Shaping a minibinder against UPF0250 protein LF41_1822

The starting design is an 81-residue helical minibinder that lies across the strands of its target, UPF0250 protein LF41_1822 from Pseudomonadota. Every structure and change in binding described here comes from computation, not experiment.

Target sequence: MEIKSDNPDHGFQFPGTFELSAMGAADKDLQAELPKLLMAAGIDVVHESVSWKHSSNGKYVSVRIAFKADSREQYDAAHAALRAHPEVKWTL

Starting binder: MSAEARSRLDDMVAQFPKLSPEDKKVFLQWVRDEVRHSRSMKGLFSQLTPGDKKAFVQRLREKAKGIPASALDELEAFLNQ

Predicted starting complex, target first:
């Protein structure tokens, strides 16, 4: 057992590197658009982290993006920016 | 379980009933893929007890209209390995 643990009662620890995934229409170039969207919102994207995979039925693409955030407000802004994209259906 | 973990699991359960049967299957596959490959999702699920995992899957089963029970069985087996 770990002698020292994270502080799970408060959730996120800032500053830090975080990860969000978004799934949406496979034919809308989301793998290129979503990193740009985050950068336009002022989010510090870890560019080499961007990866994507089509869903099993081919209808959707999942885009995984890591980013640095100094505060909960920055994390929430990144999440909201992804959810605001009209072609994003779900986030994790 | 942390407040963050509870909040994220609640969000997944809230999204699930809104999906078509086909999209529910996609969503369940996506959760498995993210737990397998995402450090964030691995971390979230690693803090859950077997009971927490079972409870989460049961919440999804209650909202699983239109898909076979085996899809939830597969998720539960995956989370408990």
């Amino acid at each position: 057992m770990e002698i020292k643990s994270d502080n799970p009662d408060h959730g996120f620890q800032f500053p830090g590197t975080f990860e969000l995934s978004a799934m949406g229409a496979a034919d809308k170039d989301l793998q290129a658009e979503l990193p740009k969207l985050l950068m336009a919102a002022g989010i510090d994207v870890v560019h080499e982290s961007v990866s994507w995979k089509h869903s099993s039925n081919g209808k959707y693409v999942s885009v995984r993006i890591a980013f640095k955030a100094d505060s909960r407000e920055q994390y929430d802004a990144a999440h909201a920016a992804l959810r605001a994209h009209p072609e994003v259906k779900w986030t994790l | 379980m942390s407040a963050e973990a509870r909040s994220r699991l609640d969000d997944m359960v809230a999204q699930f009933p809104k999906l078509s049967p086909e999209d529910k299957k996609v969503f369940l596959q996506w959760v498995r893929d993210e737990v397998r490959h995402s450090r964030s999702m691995k971390g979230l699920f690693s803090q859950l007890t077997p009971g927490d995992k079972k409870a989460f899957v049961q919440r999804l089963r209650e909202k699983a209209k239109g898909i076979p029970a085996s899809a939830l069985d597969e998720l539960e087996a995956f989370l408990n390995q």

The binder's second helix supplies most of the contact. Its Trp30 sits among target Ser21, Met23, Ser62, Trp90 and Leu92, flanked by Asp23, which hydrogen-bonds to target Tyr60, and by Asp33 and Glu34, which pair with target Lys53 and Arg64. The first helix reaches target Phe12, Thr91 and Leu92. Each mutant is built on and compared with the template, the best design so far, which changes only when a mutant outranks it.

What does V26I+Q29S do in the second helix? Prediction: the ranking is about the same. Binder residue 26 leaves target Trp90 for Met23, Ser55, Asn57 and Tyr60, while residue 29 loses a faint touch on target Ser56. The exchanges may balance out.

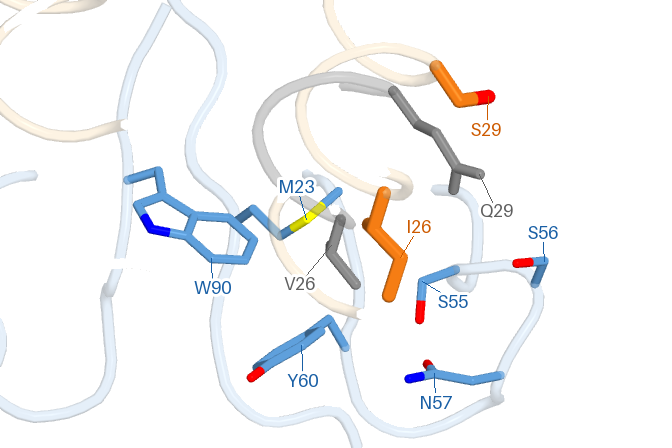
V26I+Q29S near target Met23, Ser56, Tyr60 and Trp90, with old side chains gray, new ones orange and target residues blue. Here and below, any dashes link polar atoms that lie close in one sampled model; the discussion ignores those that don't recur across predictions.

And Q29S alone? Prediction: the modelled interaction is essentially unchanged. Binder Gln29 only grazes target Ser56, and serine makes no lasting contact, so there seems little to lose.

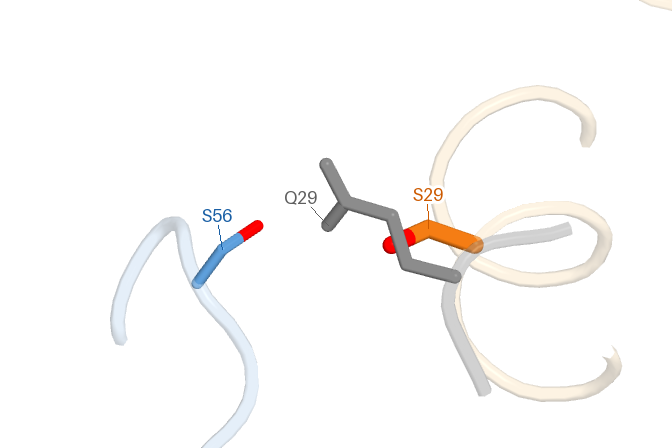
Q29S beside target Ser56.

What follows from H37E, farther along that helix? Prediction: the substitution is computed to be favorable, and it enters the template. Binder His37 hardly reaches target Arg64, whereas glutamate forms salt bridges with both Arg64 and Lys53. A negative charge between two positive side chains probably explains the gain.

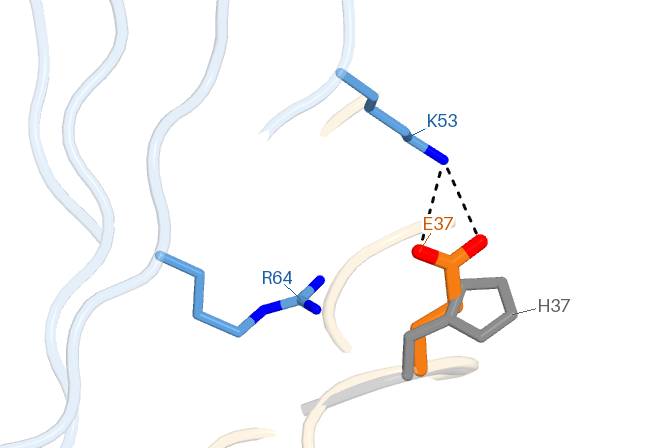
H37E with target Lys53 and Arg64.

How does D23Q, replacing an acid with an amide, fare? Prediction: it ranks level with the template. Like the aspartate, binder Gln23 hydrogen-bonds to target Tyr60 and rests against Trp90, suggesting that the charge itself is dispensable.

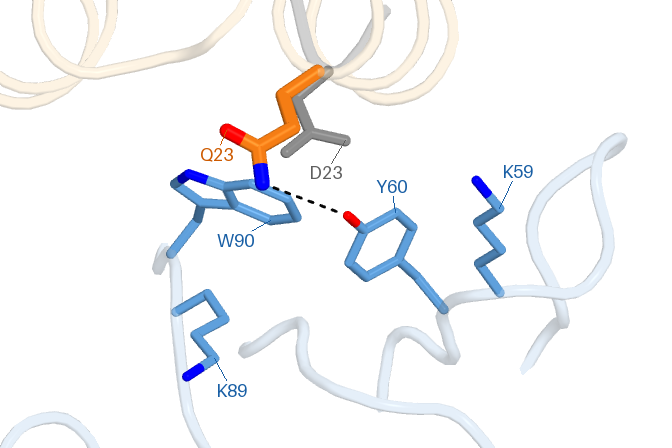
D23Q among target Lys59, Tyr60, Lys89 and Trp90.

What happens with F27I, in the second helix? Prediction: the modelled interaction gets weaker. Binder Phe27 spans target Trp90 and Leu92, while isoleucine touches Met23 and Trp90. Binder Asp23 and Val26 also lose their packing against target Trp90, so the ring may help seat this whole stretch.

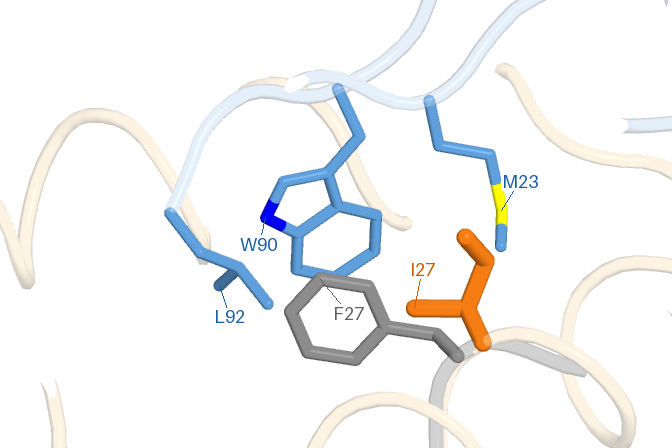
F27I with target Met23, Trp90 and Leu92.

How does the first helix respond to R8M? Prediction: the substitution is computed to be neutral. Binder Arg8 merely brushes target Glu19, Tyr75 and Leu92, and methionine settles against Leu92. Binder Glu4 gains a salt bridge to target Arg72, but binder Gln15, Phe27 and Val31 lose contacts, perhaps cancelling the gains.

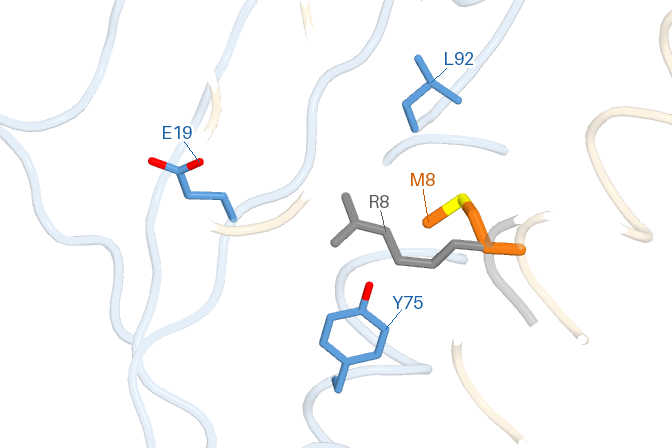
R8M near target Glu19, Tyr75 and Leu92.

What if two acids become nonpolar, as in D23L+E34A? Prediction: the pair is expected to reduce affinity. Binder Leu23 still touches target Tyr60 but cannot hydrogen-bond to it. Binder Ala34 gives up the salt bridge to target Arg64, the hydrogen bond to Ser21 and the contact with Leu92. Either substitution, or both, could be responsible.

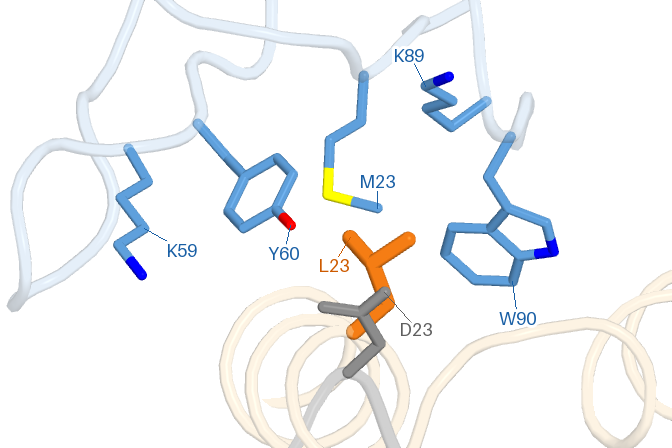
D23L among target Met23, Tyr60, Lys89 and Trp90.

Where does V31W, in the second helix, rank? Prediction: it ranks worse. Valine and tryptophan both meet target Leu92, but binder Phe27 loses its own contact there. The bulky ring may crowd its neighbor without reaching any new partner.

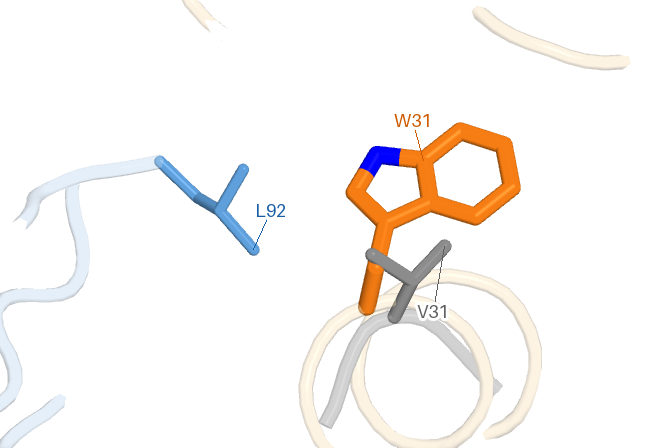
V31W beside target Leu92.

What does a ring at position 23 do, in D23Y? Prediction: it is computed to be strongly unfavorable. Binder Tyr23 keeps the packing against target Tyr60 and Trp90 but lacks the hydrogen bond to Tyr60. That loss plausibly contributes, though the contacts alone do not explain so large a drop.

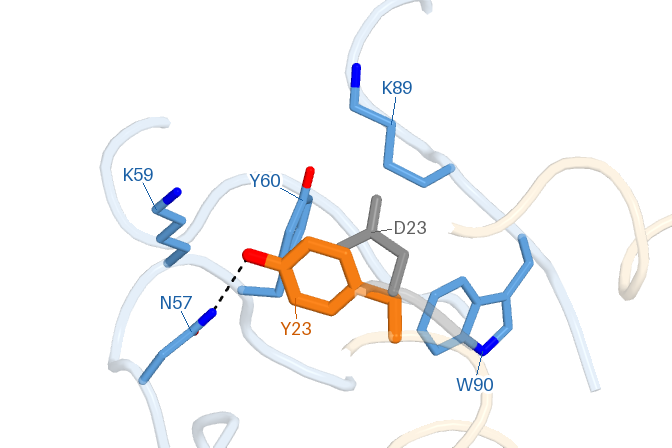
D23Y with target Asn57, Lys59, Tyr60, Lys89 and Trp90.

How about V26L? Prediction: the modelled interaction weakens. Binder residue 26 shifts from target Trp90 to Tyr60, and a new salt bridge from binder Asp23 to target Lys89 does not compensate. The earlier isoleucine mutant also leaves Trp90, yet holds its rank, perhaps because it finds broader replacement contacts.

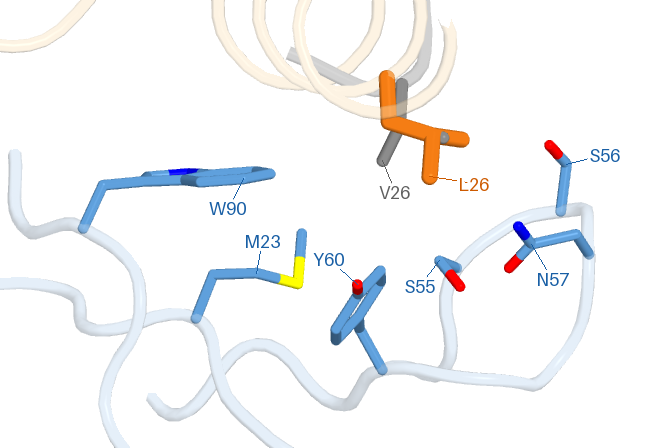
V26L near target Met23, Tyr60 and Trp90.

What comes of Q15Y+L19F, in the first helix and the following loop? Prediction: this mutant ranks worse. Binder Gln15 touches target Trp90 and hydrogen-bonds to the Thr91 backbone, whereas tyrosine bonds to Arg83 instead. Binder residue 19 stays on target Trp90. The lost backbone bond is a possible cause, but the substitutions are not separated.

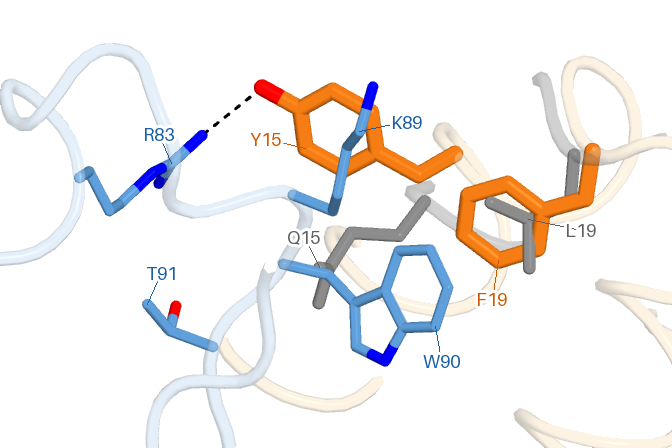
Q15Y+L19F with target Arg83, Trp90 and Thr91.

Which way does E34Y go? Prediction: it is expected to reduce affinity. Binder Glu34 sits near the like charge of target Glu19, and tyrosine forms a hydrogen bond there while lying against Ser21, Arg64 and Leu92. However, the salt bridge to target Arg64 and the hydrogen bond to Ser21 disappear, and these seem to be worth more.

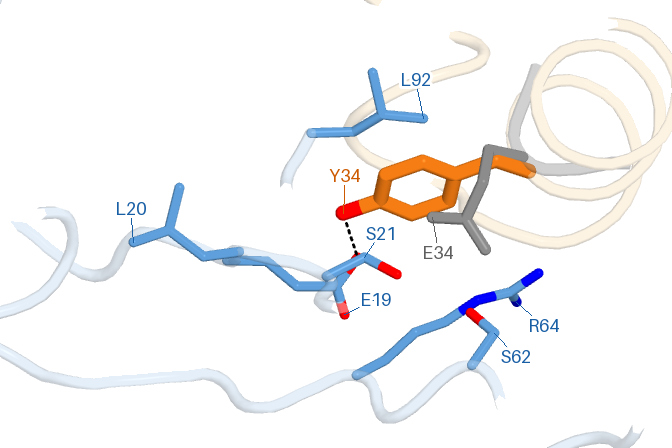
E34Y among target Glu19, Ser21, Arg64 and Leu92.

What about the shorter amide, D23N? Prediction: the substitution is computed to be unfavorable. Binder Asn23 retains the hydrogen bond to target Tyr60 and the contact with Trp90. Farther away, binder Asp33 loses its salt bridge to target Lys53, and binder Glu37 its bridge to target Arg64. Since glutamine is tolerated, a shift of the helix is a likelier cause than the missing charge.

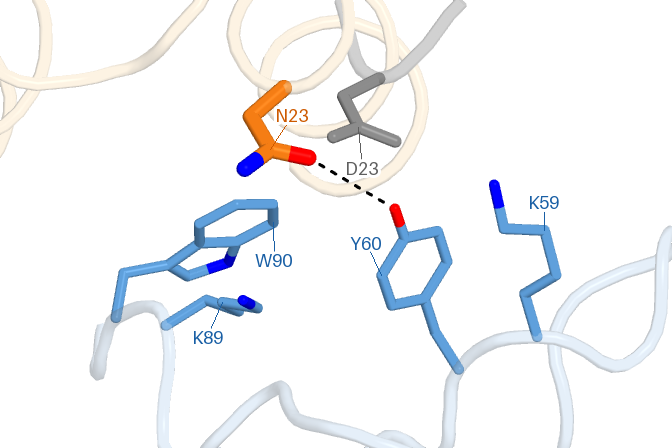
D23N with target Lys59, Tyr60, Lys89 and Trp90.

How does Q15Y+D23V compare? Prediction: it ranks far worse. Binder Tyr15 has no stable partner here, and Val23 only leans on target Tyr60, so the hydrogen bonds to target Thr91 and Tyr60 both vanish. Packing around target Trp90 and Leu92 also thins. Losing both polar anchors may loosen the interface, though each substitution's share is unknown.

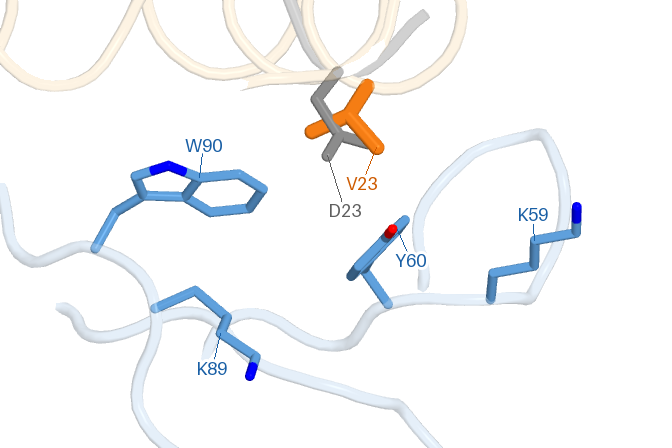
D23V near target Lys59, Tyr60, Lys89 and Trp90.

What is the effect of S7R+V31I, in the first and second helices? Prediction: the pair is expected to enhance affinity, and both join the template. Binder Ser7 has no regular partner, but arginine forms a salt bridge with target Asp76, despite the positive Arg72 nearby. Binder Glu4 now pairs with that Arg72, while binder Ile31 touches target Leu92 more lightly than valine does. The new bridges are a plausible explanation, but neither substitution is tested alone.

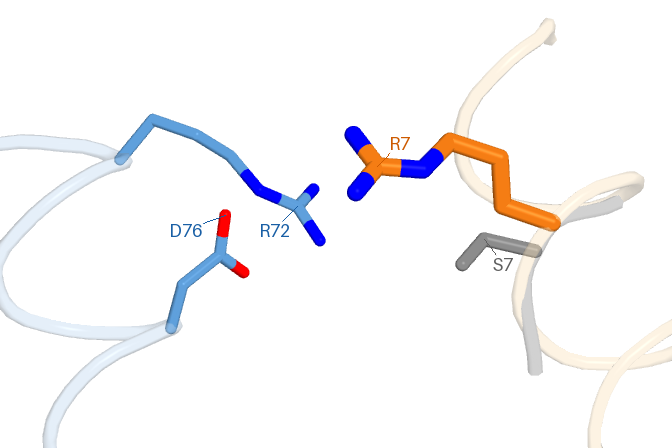
S7R with target Arg72 and Asp76.

What does W30F do at the center of the interface? Prediction: the modelled interaction gets weaker. Binder Phe30 keeps much of the tryptophan's packing but loses target Ala22 and Thr91, along with the hydrogen bond to Ser62. Either the smaller surface or the missing polar group could matter.

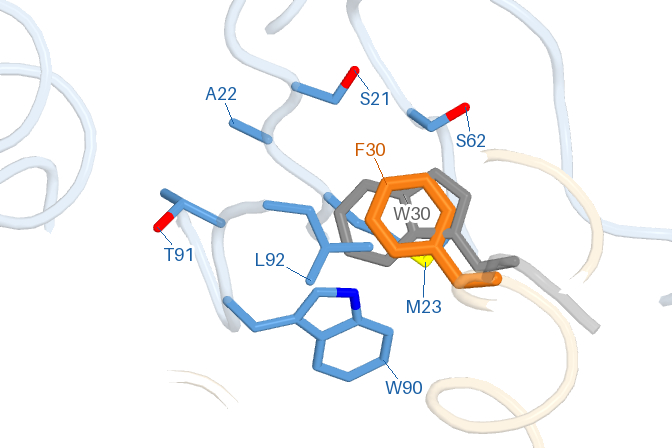
W30F among target Ser21, Met23, Ser62, Trp90 and Leu92.

And W30H at the same position? Prediction: it ranks better and becomes the template. Binder His30 also gives up target Ala22, Thr91 and the Ser62 hydrogen bond, but it hydrogen-bonds to Ser21 and Trp90 while nestling against Met23, Ser62 and Leu92. Set beside phenylalanine, this suggests that a ring's ability to hydrogen-bond counts for more here than its size.

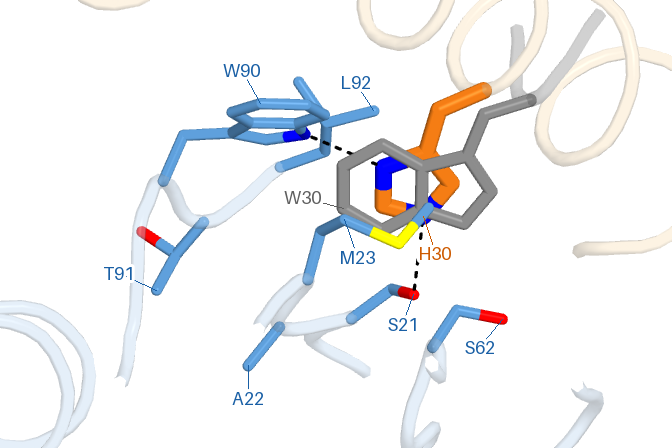
W30H among target Ser21, Met23, Ser62, Trp90 and Leu92.

The best design overall carries S7R+W30H+V31I+H37E. It ranks far better than the start, and its interface is predicted with confidence.

Final binder: MSAEARRRLDDMVAQFPKLSPEDKKVFLQHIRDEVRESRSMKGLFSQLTPGDKKAFVQRLREKAKGIPASALDELEAFLNQ

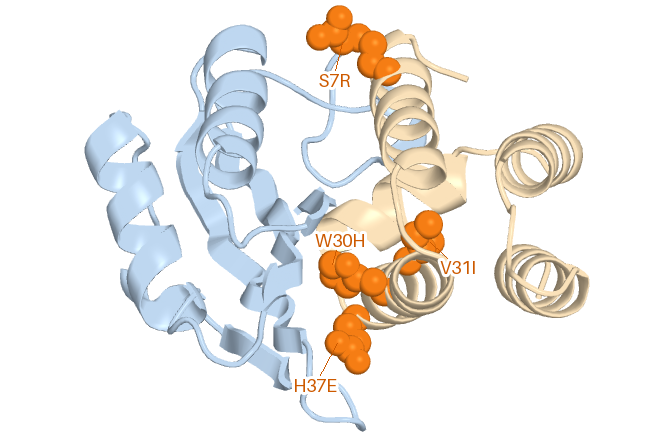
The final complex, with the target pale blue, the binder pale orange and the side chains of S7R+W30H+V31I+H37E as orange spheres.

What, then, does this target want? At binder position 30, the predictions favor a hydrogen-bonding ring, with histidine the best of those tried. Around it they favor nonpolar side chains on target Trp90 and Leu92: valine at binder position 26, phenylalanine at 27, and valine or isoleucine at 31. Leucine at 26, isoleucine at 27, phenylalanine at 30 and tryptophan at 31 are choices to avoid.

Beyond this center, the predictions favor matched charges, with acids at binder positions 33, 34 and 37 facing target Lys53 and Arg64, and possibly binder Glu4 and Arg7 facing target Arg72 and Asp76. They also favor keeping binder Gln15 by the backbone of target Thr91, and aspartate or glutamine at binder position 23 to hydrogen-bond with target Tyr60. Asparagine at 23 ranks worse, as does every mutant that puts an aromatic or nonpolar side chain at 15, 23 or 34.